The target was a glycosyltransferase 2-like domain-containing protein from Methylobacterium tardum.

Target sequence: MNTSGQTICLSMIVKNEAHCIRRCLDSVRPIIDHWVIVDTGSTDGTQDVIRSAMADLPGRLVERPWVDFAHNRSEALALARPHGTYSLIIDADDELVIPPGFTIPKLDIPSYSFTISDRHTEYARIQLVSNALSWC

Starting nanobody, numbered sequentially along the chain: QVQLVESGGGLVQPGGSLRLSCVASGFTFSDYTMNWFRQAPGKEREFVAGVRSVNGYIYYADSVKGRFTVSRDDAKNTVYLQMNSLKPEDTGVYYCKRRRRFSTDSLWGQGTQVTVSS

The two are predicted to dock like this:
Amino acid sequence: MNTSGQTICLSMIVKNEAHCIRRCLDSVRPIIDHWVIVDTGSTDGTQDVIRSAMADLPGRLVERPWVDFAHNRSEALALARPHGTYSLIIDADDELVIPPGFTIPKLDIPSYSFTISDRHTEYARIQLVSNALSWC
Amino acid sequence: QVQLVESGGGLVQPGGSLRLSCVASGFTFSDYTMNWFRQAPGKEREFVAGVRSVNGYIYYADSVKGRFTVSRDDAKNTVYLQMNSLKPEDTGVYYCKRRRRFSTDSLWGQGTQVTVSS
Repeated sequence: MNTSGQTICLSMIVKNEAHCIRRCLDSVRPIIDHWVIVDTGSTDGTQDVIRSAMADLPGRLVERPWVDFAHNRSEALALARPHGTYSLIIDADDELVIPPGFTIPKLDIPSYSFTISDRHTEYARIQLVSNALSWC
Repeated sequence: QVQLVESGGGLVQPGGSLRLSCVASGFTFSDYTMNWFRQAPGKEREFVAGVRSVNGYIYYADSVKGRFTVSRDDAKNTVYLQMNSLKPEDTGVYYCKRRRRFSTDSLWGQGTQVTVSS
């Protein structure tokens, strides 16, 4: 439910994740309103999987060189910032775990953690960050 | 039965204008974000413009910003795309799409062909 004016933009950096990224993307599709994915030099067809998986949602696939994690993460967050009041961060090899009946609460604090799965374990990680704050 | 029917496409010269309509039926239109997508031959669908159900928030792809205007009329269950200053790169089949969080529905209409050719 999106009655509070809160919106969620996916923000990802990826390289050579064709084998796993669809599982990740399918898991976040139920809760995002927009997507920004920065590809830092994939050569394995990752871009084609992204375009296919996200074809029915507003978003951008952006090509940028890899510099380092902090730089590329900050760049991806900056690109996502205009497209949601929060950005959702998830790695391509993880899957967001949404329990049955879950609804998104009113979003009013700087960050939220979600349960993620890497096919072996489930654990909580900060996944949703407010675009009203500067993150780096 | 849930339906989305796009119309208003056609052949136009570069620099021309077209107005697309998408008429919806079978659901509570005002609950859904309405987006326009396009697909050129041999390419994947790409986002063009959208208008969210919440506050009527509007957003555009960079390639169309300043040239296209999206709007919605909830009383008529219709979303519009006004396309001005058309370029050959805008050629494709244009689709509207509804979206709500936790929707399992993948409904697409038949689309409407837009051809920009000198």

All structures and outcomes here were computed predictions, and none was checked by experiment.

With R99M+R101L in CDR3 of the starting nanobody, the first parent, the target was predicted to be held far more weakly. R99 had hydrogen-bonded to the backbone of target R29 and I32. R101 had done so at Q6 and I31, while forming a salt bridge with D33. Neither replacement side chain could make such bonds, and the design had no reliable pose.

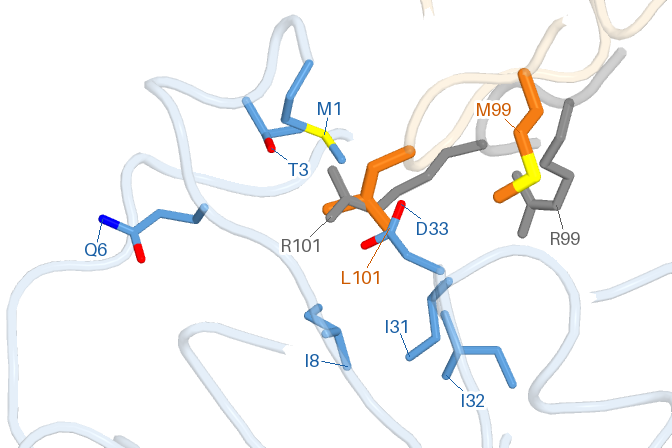
R99M+R101L near target Q6, I31, I32 and D33, with old side chains gray, new ones orange and target residues blue. In every panel, a dashed line is a polar contact in that particular model; the text follows the consensus of the predictions, so the two can differ.

V54W+Y59F was tried in CDR2, and binding dropped sharply, per the model. V54 had rested against target G5, and Y59 against H34 and P58. Added bulk or the missing hydroxyl could have been responsible, but no dependable structure emerged to tell them apart.

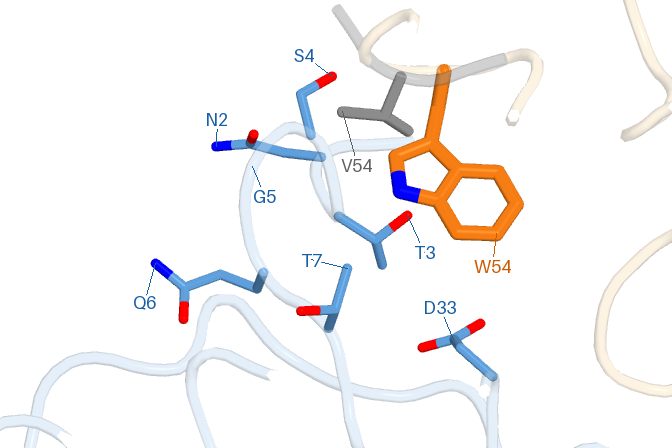
V54W near target G5, Q6 and T7.

I'd call R101L alone a loser for predicted binding in this parent. The pose became uncertain, perhaps because this interface relied on the arginine's polar bonds, including the one to target D33.

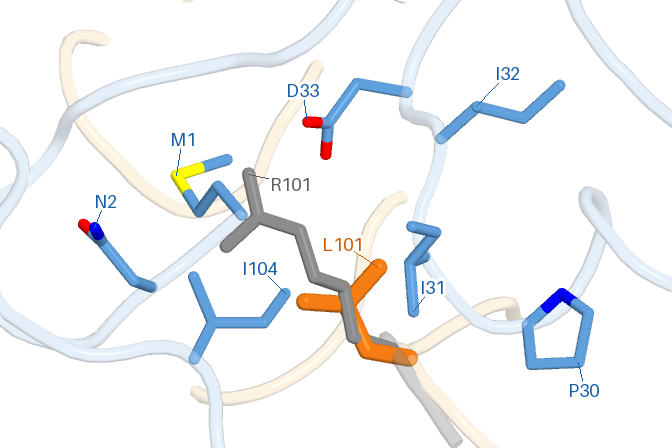
R101L near target I31, D33 and I104.

With K97H in CDR3, the modelled hold on the target was far weaker. K97 had only packed against target D56, and the histidine could not be placed with confidence. That modest contact did not explain so large a loss.

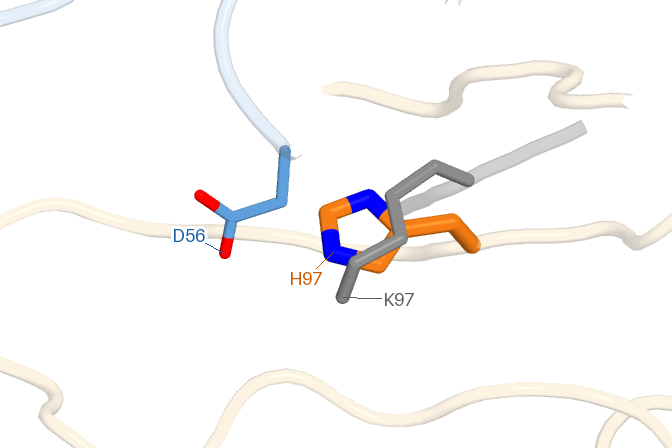
K97H beside target D56.

Y57F was tried in CDR2, and computed binding fell. The mutation removed the hydroxyl that had let Y57 hydrogen-bond to the backbone of target P82. No trustworthy pose remained, so the ring apparently gained nothing in exchange here.

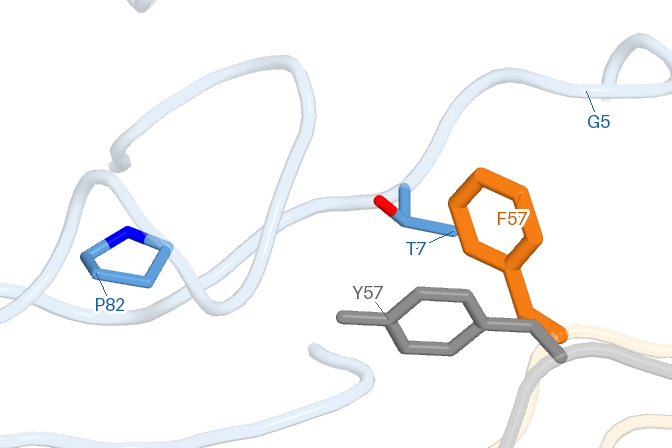
Y57F near target G5, T7 and P82.

I'd call Y57F+Y59N a winner for predicted binding, and it became the parent. F57 gave up the P82 bond and lay against target T7, H83, G84 and T85. Where Y59 had packed on target H34 and P58, N59 hydrogen-bonded to H34 and to both the side chain and backbone of H83. Framework F37 and F47 picked up packing on target P58 and H34, respectively, while binder R52 lost its hydrogen bonds and V54 left target G5.

Since Y57F alone had hurt, Y59N made the difference alongside it. A short amide that both donates and accepts hydrogen bonds probably suited the histidines, and may have let F57 settle.

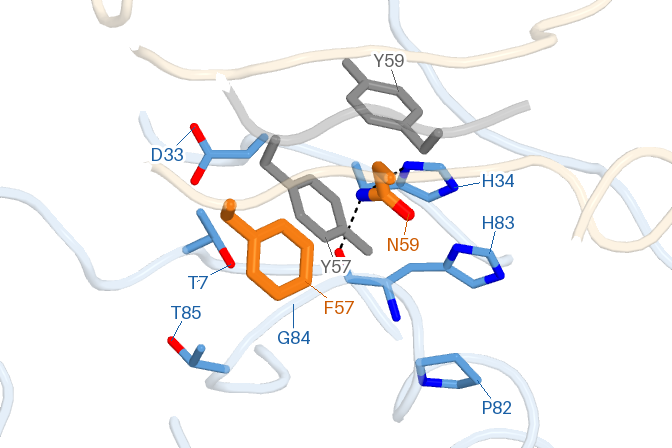
Y57F+Y59N near target T7, H34, H83, G84 and T85.

With F57W+R101D, the target was expected to be held much more loosely, and no credible pose was found. Tryptophan may have crowded the surface F57 had covered, while aspartate put a negative charge where R101 had paired with target D33. Neither effect was isolated.

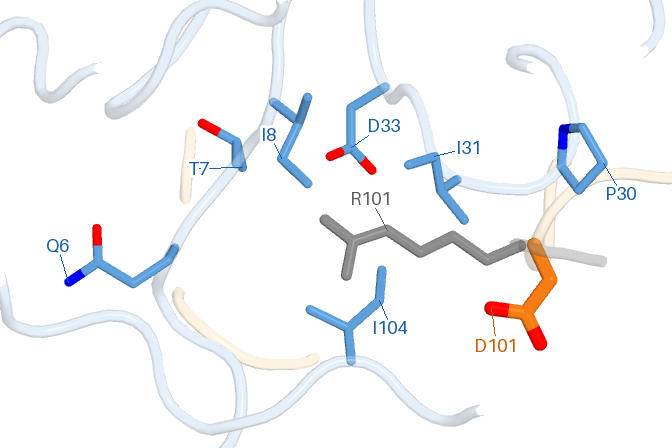
R101D laid onto the parent's pose, near target Q6, I31 and D33.

F57P+F102G was tried, and modelled binding dropped steeply. P57 touched target G5 and T7 but no longer the stretch from H83 to T85. In CDR3, binder F102 had packed on target P30 and I31 and made a backbone-to-backbone hydrogen bond with P30, whereas glycine only grazed P30. Losing both rings probably cost too much packing.

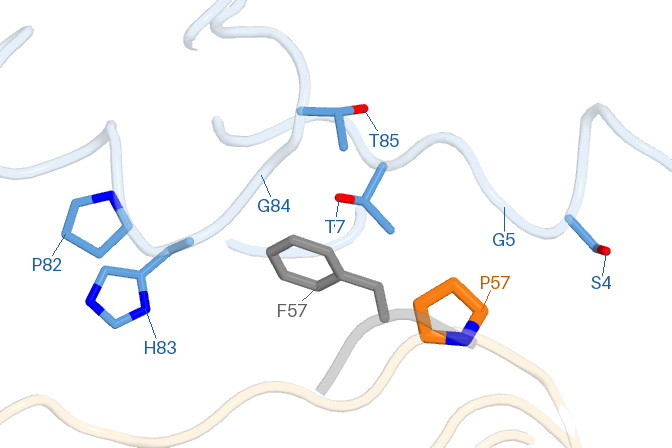
F57P near target G5, T7, H83 and T85.

I'd call R101V a heavy loser for predicted binding. Valine packed on target M1 and I31 but gave up the arginine's backbone bonds, its I104 contact and the D33 salt bridge. No other binder residue took over that charge pairing, which may explain the loss.

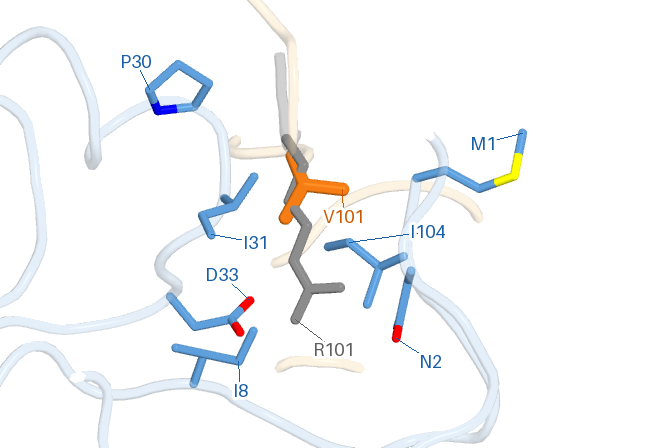
R101V near target M1, I31, D33 and I104.

With F102T in the binder, the computed hold was weaker. Threonine made no lasting contact, losing the packing on target P30 and I31 and even the backbone bond to P30. Binder F37, R52 and F57 also shed contacts. The ring had probably kept this part of CDR3 seated on the nonpolar patch.

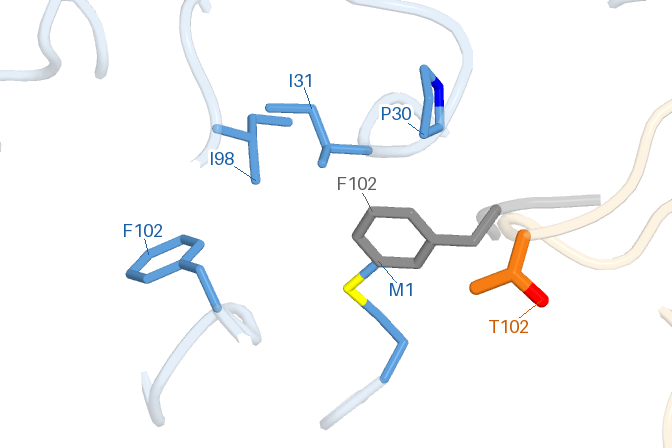
Binder F102T near target P30 and I31.

F57L was tried, and binding declined, per the model. Leucine touched only target G5, abandoning T7 and the stretch from H83 to T85. That surface seemed to need a flat ring more than hydrophobicity alone.

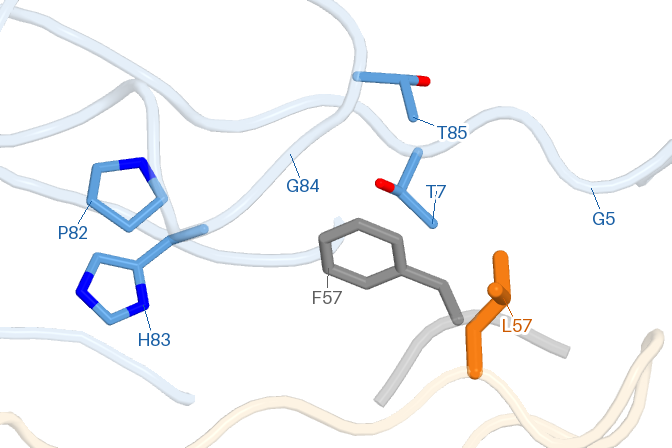
F57L near target G5, T7, H83 and T85.

I'd call F57L+F102Y a loser by a wide margin for predicted binding. L57 hardly reached target T7, and binder N59 lost part of its hold on H83. Y102 kept the backbone bond to target P30 but traded packing there for T103 and a hydrogen bond to the I104 backbone. The drop exceeded that of F57L alone, suggesting that the tyrosine added a cost despite its new bond.

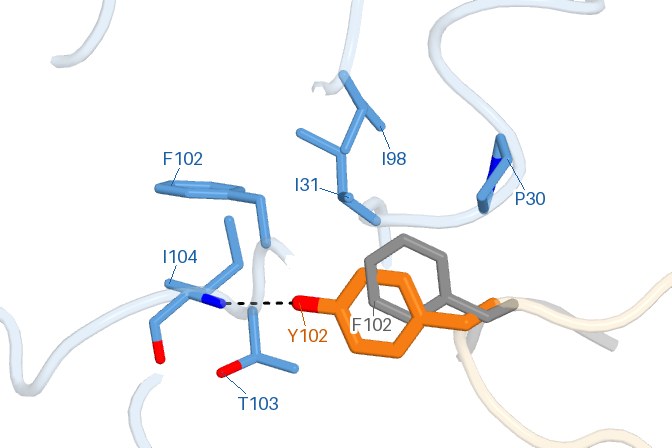
Binder F102Y near target P30, I31, T103 and I104.

With K97H+D105E in CDR3, the target was predicted to be held more tightly, and this design became the parent. K97 and D105 had only brushed target D56. H97 now hydrogen-bonded to its backbone, E105 made no persistent contact, and binder S106 gained packing and a hydrogen bond with D56. This closer fit plausibly brought the gain. K97H had hurt the starting design, so either D105E or the altered CDR2 may have made it workable.

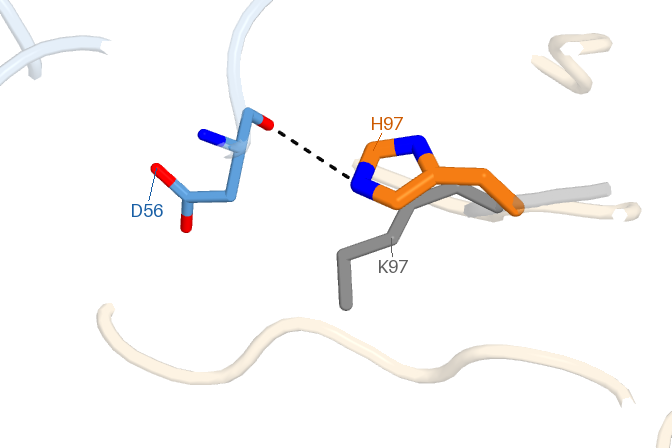
K97H beside target D56.

N59L was tried, and computed binding fell sharply, leaving no reliable pose. Leucine was similar in size to asparagine but could not hydrogen-bond to target H34 or H83. This suggested that the amide's bonds mattered more than filling the space.

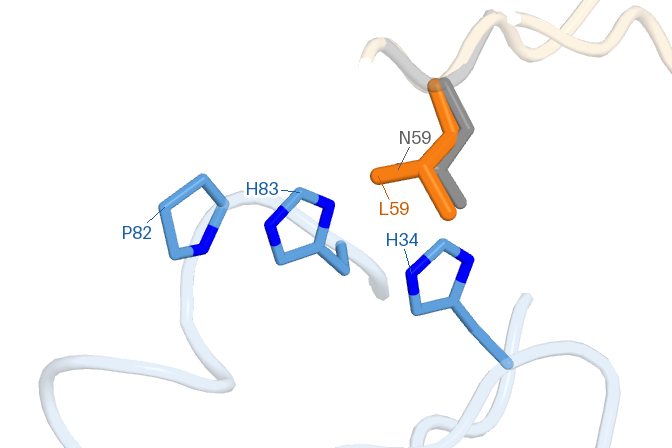
N59L laid onto the parent's pose, near target H34, P82 and H83.

I'd call F57P+H97K a major loser for predicted binding. Proline again reached target G5 and T7 and left the H83 loop uncovered. The restored lysine packed on target D56 without the backbone bond, and binder S106 lost its contacts there. Binder R52 gained a salt bridge with target D33, apparently too little to compensate. The two mutations' shares could not be separated.

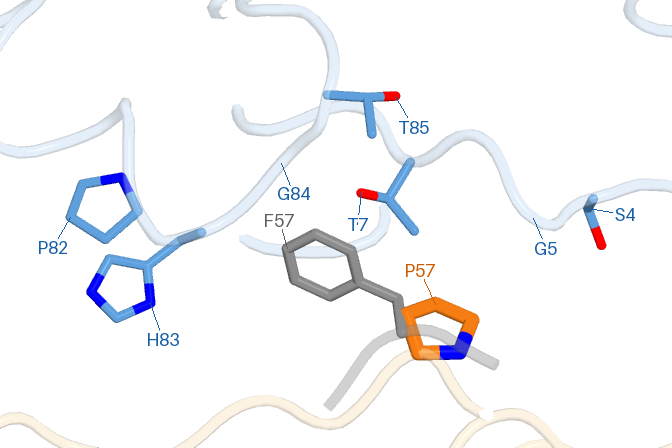
F57P near target G5, T7, H83 and T85.

With R101L in the current parent, the modelled hold was tighter, and the mutation was carried forward. Leucine kept the packing on target I31 but lost the Q6 backbone bond, the I104 contact and the D33 salt bridge. Binder R52, however, now paired with D33 and packed on T7.

The same mutation had hurt the starting design. With CDR2 and CDR3 since altered, R52 could apparently take over the charge, freeing position 101 for purely nonpolar packing.

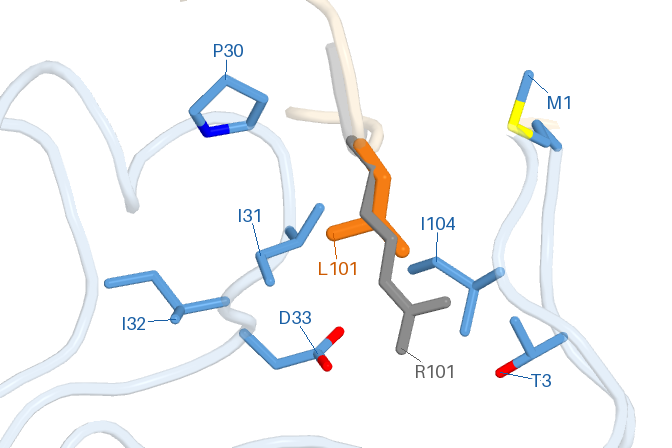
R101L near target I31, D33 and I104.

N59H+F102Y was tried; binding dropped steeply, per the model, and the pose was uncertain. Histidine may have been too bulky to reproduce N59's bonds to target H34 and H83. Tyrosine added a hydroxyl to a ring that had lain among nonpolar target residues P30, I31, F102 and I104. Either could have been responsible.

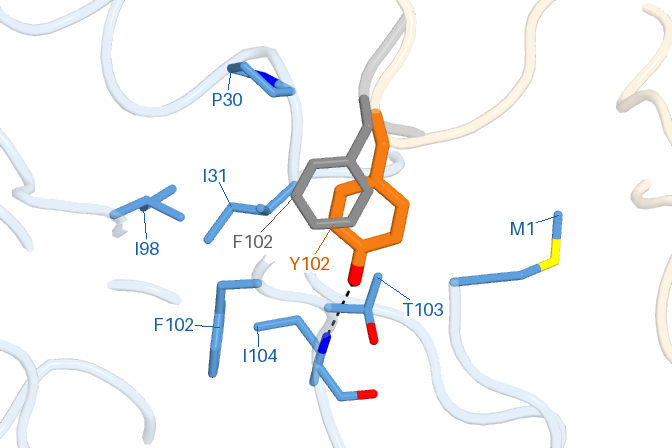
Binder F102Y near target P30, I31, F102 and I104.

The best design overall carried Y57F+Y59N+K97H+R101L+D105E. It had a confident modelled interface and was predicted to bind far better than the starting nanobody.

Final sequence: QVQLVESGGGLVQPGGSLRLSCVASGFTFSDYTMNWFRQAPGKEREFVAGVRSVNGFINYADSVKGRFTVSRDDAKNTVYLQMNSLKPEDTGVYYCHRRRLFSTESLWGQGTQVTVSS

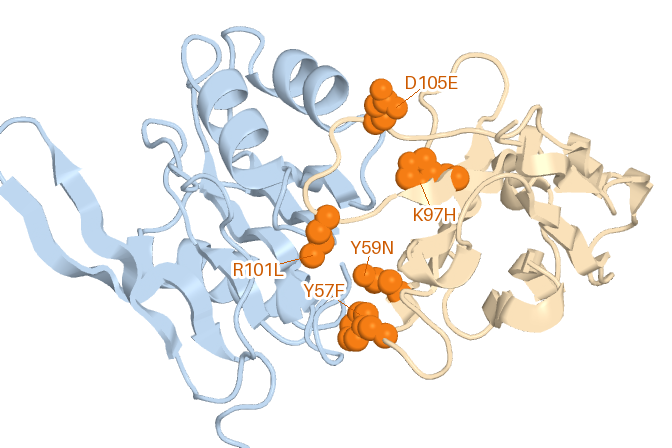
The final complex, with the target pale blue, the binder pale orange and side chains that differ from the start as orange spheres.

The predictions favored a binder with a small amide, N59, bonded to target H34 and H83, and a flat ring, F57, over target T7 and the H83 to T85 stretch. The nonpolar patch around target P30 and I31 was best served by binder F102, with L101 beside it. Target D33 appeared to want an arginine partner, supplied by either R101 or R52. Target D56 was held by hydrogen bonds from binder H97 and S106, in a design that also carried E105. Binder R99 kept its bonds to the backbone of target R29 and I32, although it was never mutated alone. Framework F37, F47 and W108 packed around target D56 to P58, and D62 paired with target R60, all without being varied.

The predictions disfavored leucine at binder positions 57 and 59, threonine at 102, and removing R101 without another partner for target D33. Proline or tryptophan at 57, histidine at 59, aspartate at 101 and glycine or tyrosine at 102 appeared only in losing pairs, so the case against each was weaker. Y57F, K97H and R101L each hurt the starting design yet belonged to the best one, so the predictions favored judging each side chain together with the rest of the interface.